User: Which surface does this minibinder cover on its target, a bulb-type lectin domain-containing protein from Clupeocephala?

Target: MSKNYLSKNDELRKGDYLMSNNGNFKAIFQEDGNFVLYGWSPLWASDTCGSDAVRVCMQADCNLVMYNGQSEARWHSNSAKGACNMCRLTLTNDGKLLVDKESEKIWNSDESEGRK

Starting binder: QPVSRAELRRLLRRARRIMPGFPAEQLSSAPNFEEARRRWLRLAGRTKSPRRRAEYGRDAALMQRIADALRAQ

Predicted starting complex, target first:
Amino acid sequence: MSKNYLSKNDELRKGDYLMSNNGNFKAIFQEDGNFVLYGWSPLWASDTCGSDAVRVCMQADCNLVMYNGQSEARWHSNSAKGACNMCRLTLTNDGKLLVDKESEKIWNSDESEGRK
Amino acid sequence: QPVSRAELRRLLRRARRIMPGFPAEQLSSAPNFEEARRRWLRLAGRTKSPRRRAEYGRDAALMQRIADALRAQ
Repeated sequence: MSKNYLSKNDELRKGDYLMSNNGNFKAIFQEDGNFVLYGWSPLWASDTCGSDAVRVCMQADCNLVMYNGQSEARWHSNSAKGACNMCRLTLTNDGKLLVDKESEKIWNSDESEGRK
Repeated sequence: QPVSRAELRRLLRRARRIMPGFPAEQLSSAPNFEEARRRWLRLAGRTKSPRRRAEYGRDAALMQRIADALRAQ
């Protein structure tokens, strides 16, 4: 069963996905470069279709960043904090992508599409 | 105009193959399928790939067919 989270310094490559623990939601970094959250309909997207991005990284500074093969940023959640934080990206059972620092919610997909 | 219960079941089986979690309580709600249609169309409008755009458009059409079938019950 696929995980519902990314720990700091973990990444998604094209075709990788998170699945909520209840099995109802899937967040996938698609082959077309878009990062899309699906329930039984699309709920959120980074809107990066056609970009040269190759990885989505949950960084230790709590920024979620999409990079190309030259490590140039193509999209980010704009949630950066200080370095060496305990950060996690979670796909929740109610269909949200959430970046938190321990218990503090610092970004969520309901309120932001991120920044290119 | 009337859609058989068999046809509605067939349409719902198709939808389950597209989507990871298909909540049972939403199967009887035409407005929820109409909202799903709008969400698929929004994604299609933001998608540069013609293949993906066509795929999302077919998904939207399926949602509308289900909504229509539910309203005809």

Model: It covers the target's strands and loops around Y38, W40 and P42, reaching across to acidic D32 and D47. Every structure and binding effect described here is computed, not measured.

User: Call the best design so far the reference, and take residues as the binder's unless assigned to the target. Gain, loss or no change from G21→M with T47→S?

Model: A predicted loss. M21 settles against the target's M19, N24, F25, K26 and G39, and S47 hydrogen-bonds to target D47. But the pose shifts and helix 2 loses packing, which may outweigh those additions.

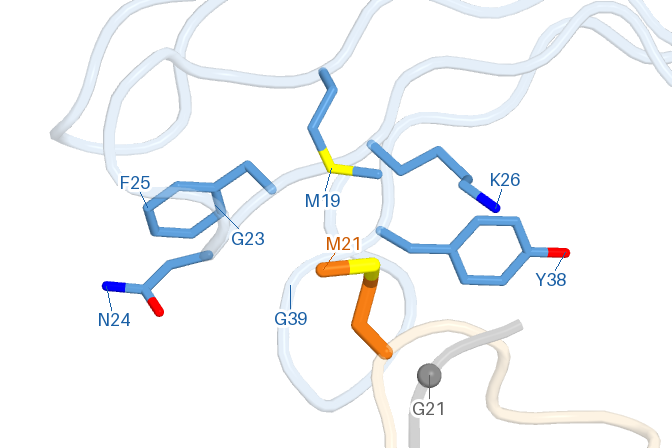
G21→M near target N24, F25 and K26, with poses overlaid, the old residue gray, the new orange and the target's blue. Each close-up shows one of several predicted models, with close polar atoms joined by dashes; the text follows the consensus of the predictions, so the two can differ.

User: Does the G21→N, A36→S mutant show enhanced affinity over the reference?

Model: No, predicted affinity is greatly diminished. A36 rested against target W40, while G21 only grazed the surface. The mutant cannot be placed reliably, so the cause is unclear.

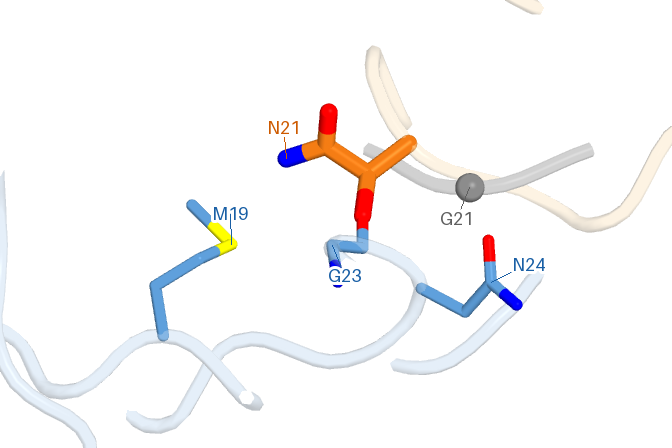
G21→N near target M19, G23 and N24.

User: Are G21→M, R52→V and D59→N together expected to enhance or reduce affinity?

Model: They are expected to enhance it greatly, making this the reference. In a shifted pose, M21 lies against the target's M19, N24, F25, K26 and Y38. V52 trades arginine's salt bridge with target D32 for packing against target D47 and C49, while position 59 makes no lasting contact. Better shape fit may explain it, but M21 also appeared in a losing mutant, and no mutation earns the credit alone.

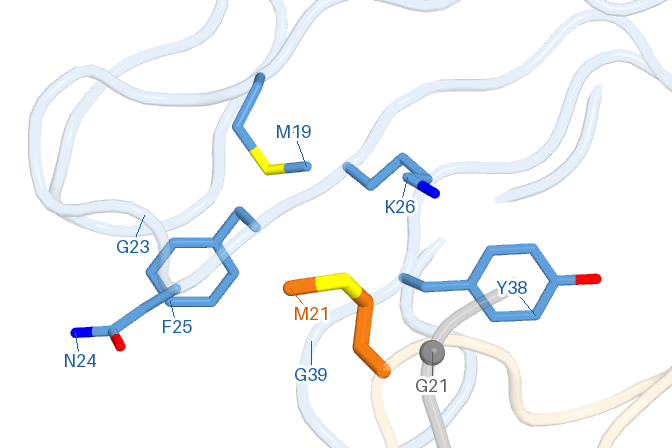
G21→M, with poses overlaid, near target M19, F25, K26 and Y38.

User: What would you expect from Q26→W, R39→L and T47→N?

Model: Expect much weaker binding. W26 reaches target W40 and N47 keeps the hydrogen bond to target D47, but L39 only brushes target S41 and P42, where arginine packed. L43 also leaves target W44, so a loosened helix 2 may be responsible.

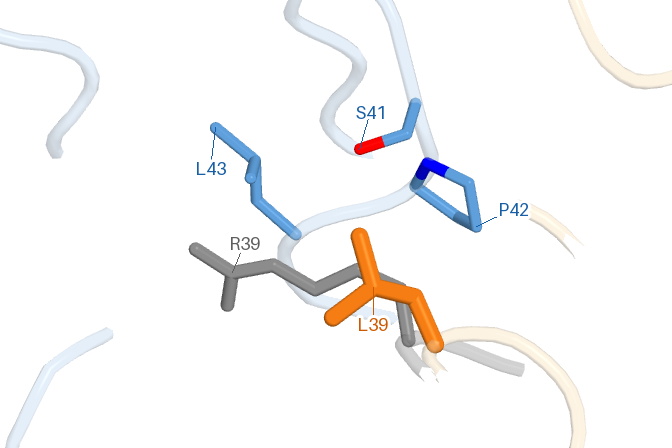
R39→L near target S41, P42 and L43.

User: With Y56→W, does the binder become less sticky?

Model: Yes, far less sticky in the prediction. Tyrosine hydrogen-bonds to target N34 and D47, whereas tryptophan hardly meets either. The bulkier ring lacks a hydroxyl and probably cannot fit this polar site.

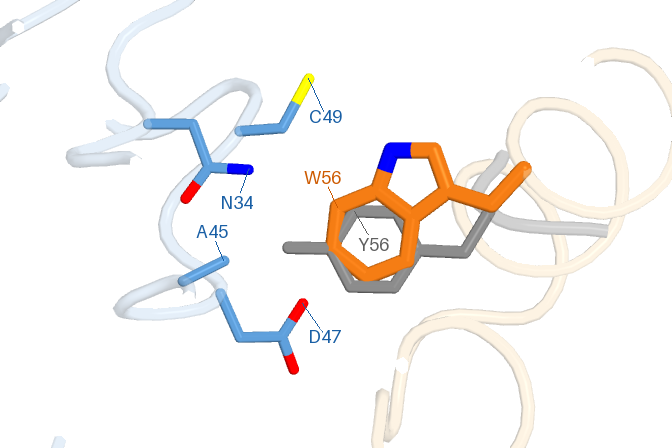
Y56→W near target N34, A45 and D47.

User: I'm tempted to drop P20→K with V52→I. Would I miss a better binder?

Model: No, it is predicted to bind about the same, so the reference stays. K20 adds a backbone hydrogen bond to target K26 and packing against target I28 and Q30, while I52 keeps valine's partners. Losses at M21 and E55 may offset this.

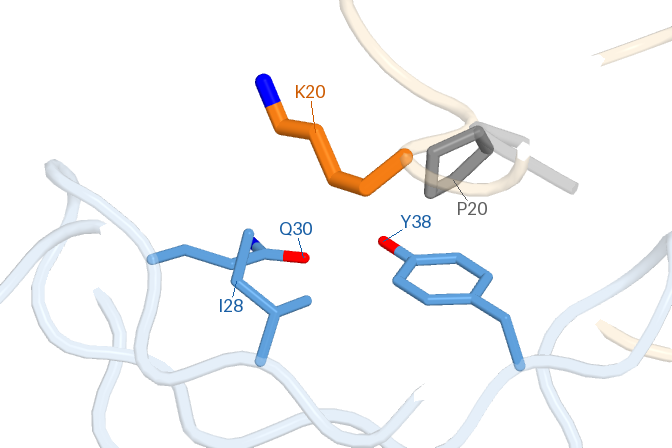
P20→K near target I28, Q30 and Y38.

User: Gain, loss or no change from M19→F, N32→D and R42→M?

Model: A large predicted loss. Flexible M19 spans target W40, S41 and P42, but the rigid ring retains only the tryptophan. Positions 32 and 42 had little contact to lose. The pose shifts and P20 and M21 shed contacts, suggesting a disturbed loop.

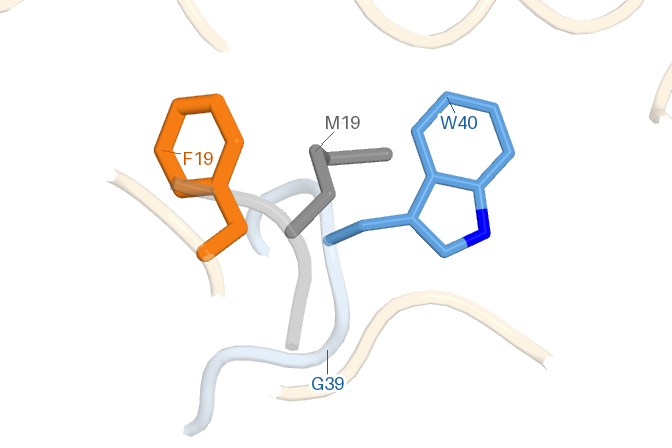
M19→F, with poses overlaid, near target G39 and W40.

User: Does Q26→K show enhanced affinity over the reference?

Model: Yes, predicted affinity is enhanced, and K26 is carried forward. Neither residue holds a steady target contact here. P23 gains packing against target W40, but the contacts offer no direct explanation.

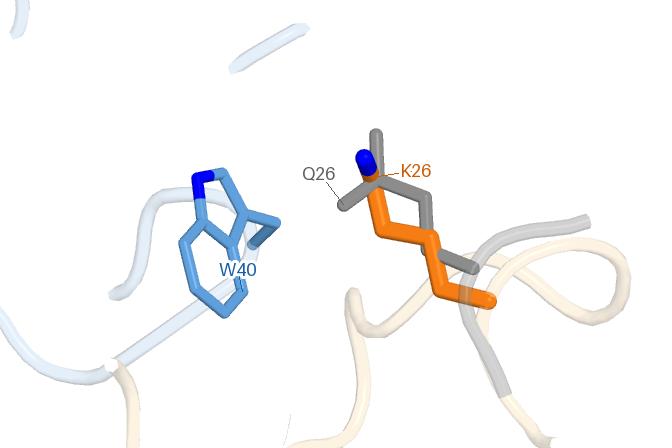
Q26→K near target W40.

User: Is A36→V with L43→T expected to be affinity-enhancing or affinity-reducing?

Model: Expected to be sharply reducing, with no dependable bound structure. A36 skimmed target W40, and L43 lay against target P42 and W44. Shorter, more polar threonine may serve that hydrophobic patch poorly, though valine could also be responsible.

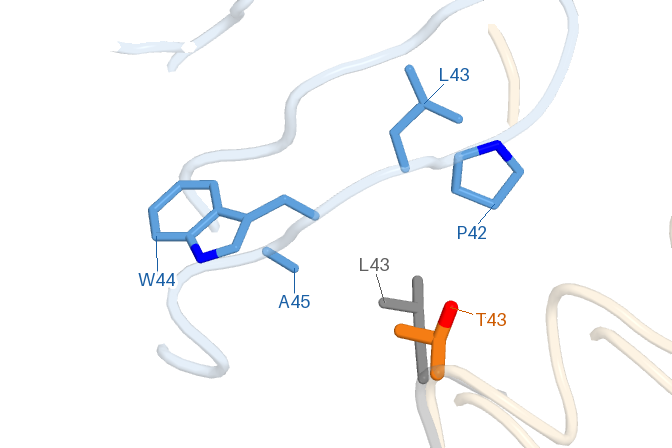
L43→T, laid onto the earlier pose, near target P42 and W44.

User: What would you expect from F22→L with R39→S?

Model: Expect stronger binding, probably, and this becomes the reference. L22 still meets target W40, and S39 keeps the hydrogen bond to target S41 and contact with target P42. A36 now packs against target W40 as P23 withdraws. The smaller side chains may allow closer seating.

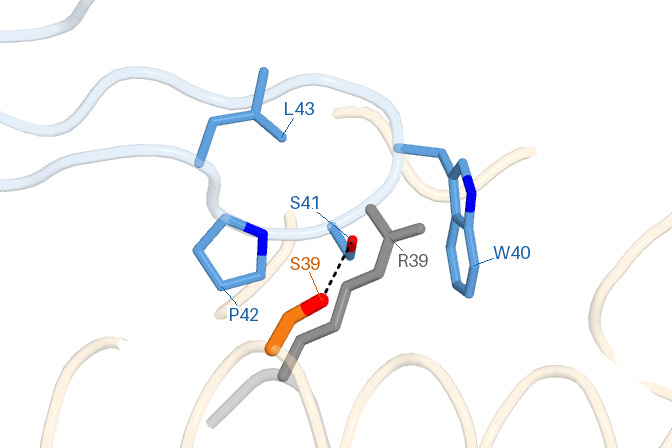
R39→S near target W40, S41 and P42.

User: With E35→S, A36→Y and E55→Q, does the binder become less sticky?

Model: Yes, less sticky as modelled. Q55 removes a negative charge beside target D32, but positions 22, 35 and 36 all lose their packing against target W40. Serine may be too short and tyrosine too bulky.

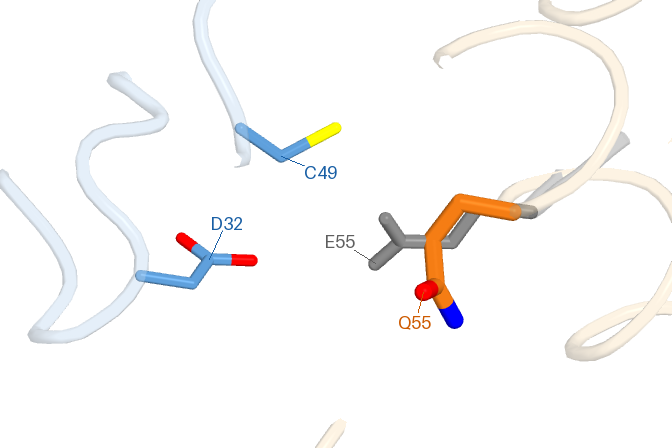
E55→Q near target D32 and C49.

User: Would dropping E55→R mean missing a better binder?

Model: No, computed binding is about the same, so E55 stays. Arginine turns the repulsion with target D32 into a salt bridge and still touches target C49. The cost of shedding water may cancel that attraction.

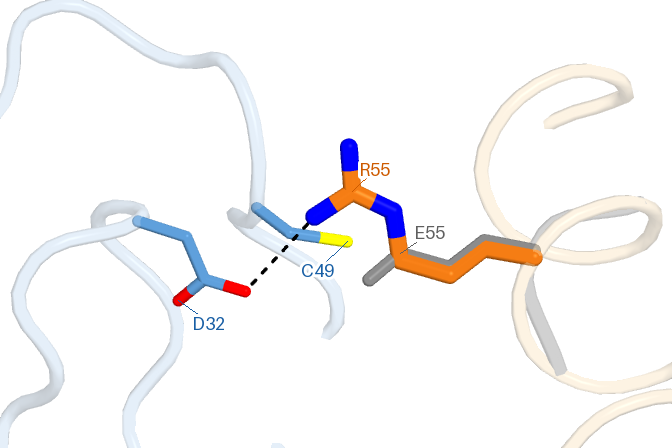
E55→R near target D32 and C49.

User: Gain, loss or no change from K26→Y, R51→W and V52→F?

Model: A predicted loss. Y26 touches target W40, as lysine does in this reference, and F52 adds target N34 and T48 to valine's contacts. However, hydrogen bonds vanish between R51 and the backbone of target C49, and between I18 and target Y38. The added bulk apparently does not compensate.

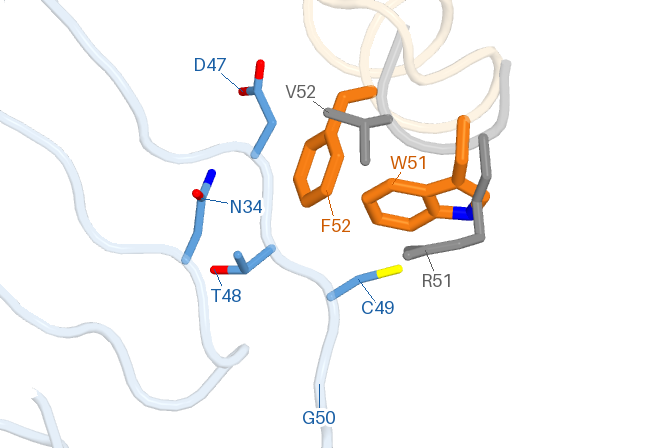
V52→F and R51→W near target N34, D47, T48 and C49.

User: Does the P23→A, Y56→R mutant show enhanced affinity?

Model: No, predicted affinity is greatly diminished. Position 23 remains marginal. R56 forms a salt bridge with target D47 but gives up tyrosine's packing there and its hydrogen bond to target N34. As with tryptophan, this suggests that tyrosine's particular geometry matters.

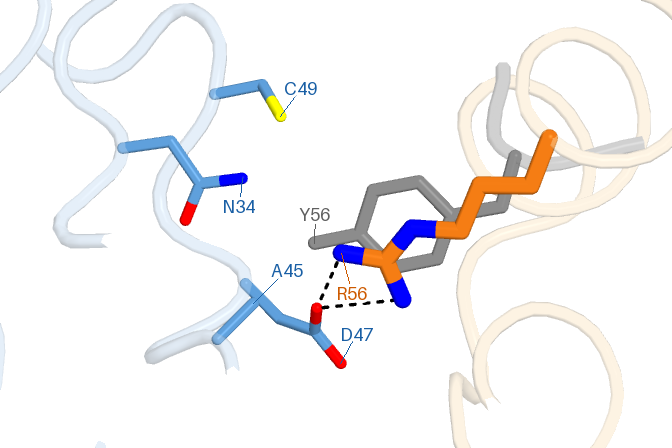
Y56→R near target N34 and D47.

User: Are A36→F, T47→Y and R51→L expected to enhance or reduce affinity?

Model: Expected to reduce it severely, leaving the pose uncertain. In the reference, A36 sits against target W40, while T47 and R51 hydrogen-bond to target D47 and C49 respectively. Crowding and lost hydrogen bonds are both plausible causes.

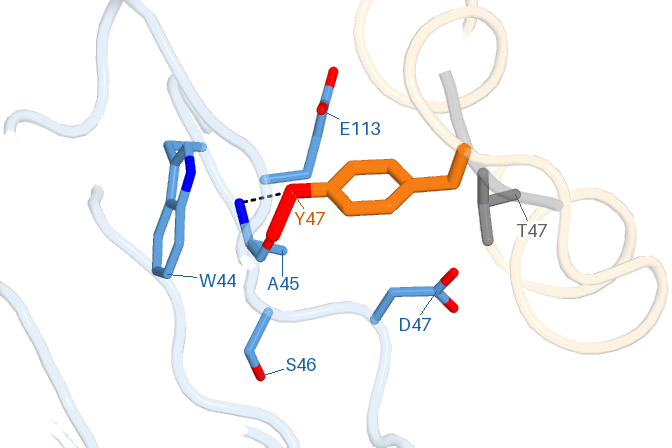
T47→Y near target W44, S46 and D47.

User: What would you expect from P20→R with K26→T?

Model: Expect much weaker binding. T26 still meets target W40, but R20 exchanges target Y38 for target I28, and M19, M21 and A36 lose contacts. Lysine at position 20 was tolerated in a mutant that kept target Y38 covered, so that contact may matter more than proline itself.

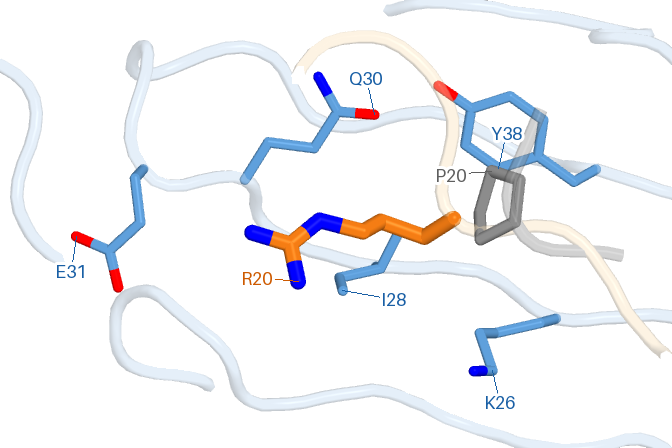
P20→R near target I28 and Y38.

User: With the binder's W40→F, does it become less sticky?

Model: Yes, it is predicted to be less sticky. Both rings rest on target P42, yet R51 loses its hydrogen bond to target C49. The larger ring may help position the helices, although the local contacts do not show this.

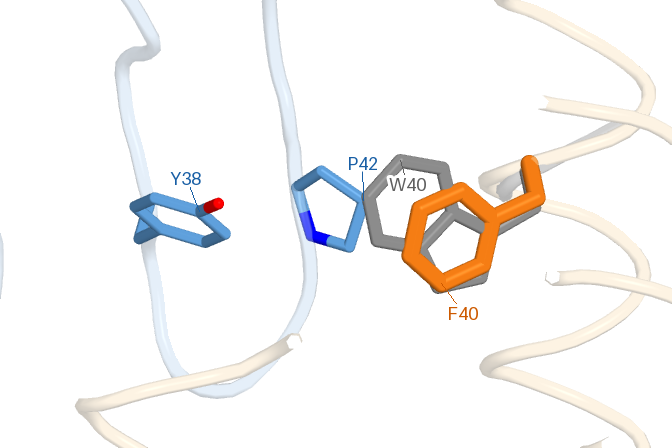
Binder W40→F near target Y38 and P42.

User: Which design comes out best, and what does this target want?

Model: The best carries G21→M, F22→L, Q26→K, R39→S, R52→V and D59→N, and is predicted to bind far better than the start.

Its sequence is: QPVSRAELRRLLRRARRIMPMLPAEKLSSAPNFEEARRSWLRLAGRTKSPRVRAEYGRNAALMQRIADALRAQ

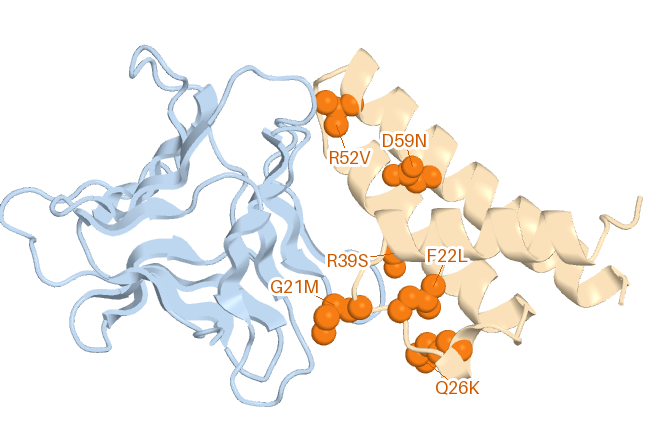
The final complex, with the target pale blue, the binder pale orange and the mutated side chains as orange spheres.

The predictions favor a nonpolar binder loop, with M19 on target S41 and P42, P20 on target Y38, and M21 on target M19 and N24 through K26. Target W40 is surrounded by L22, K26, E35 and a small A36. Target P42 takes the binder's S39, large aromatic W40 and hydrophobic L43, with the serine also hydrogen-bonding to target S41.

At the polar end, they favor compact V52 amid hydrogen bonds from Y56 to target N34 and D47, T47 to target D47, and R51 to the backbone of target C49. Single mutations support K26, W40 and Y56, while the other preferences are inferred from combined changes and contacts.

They argue against replacing Y56 or shrinking binder W40 and, less certainly, against enlarging A36, making L43 polar, or putting aromatic rings at 19, 47 or 51. An extra salt bridge or broader contact does not by itself improve predicted binding.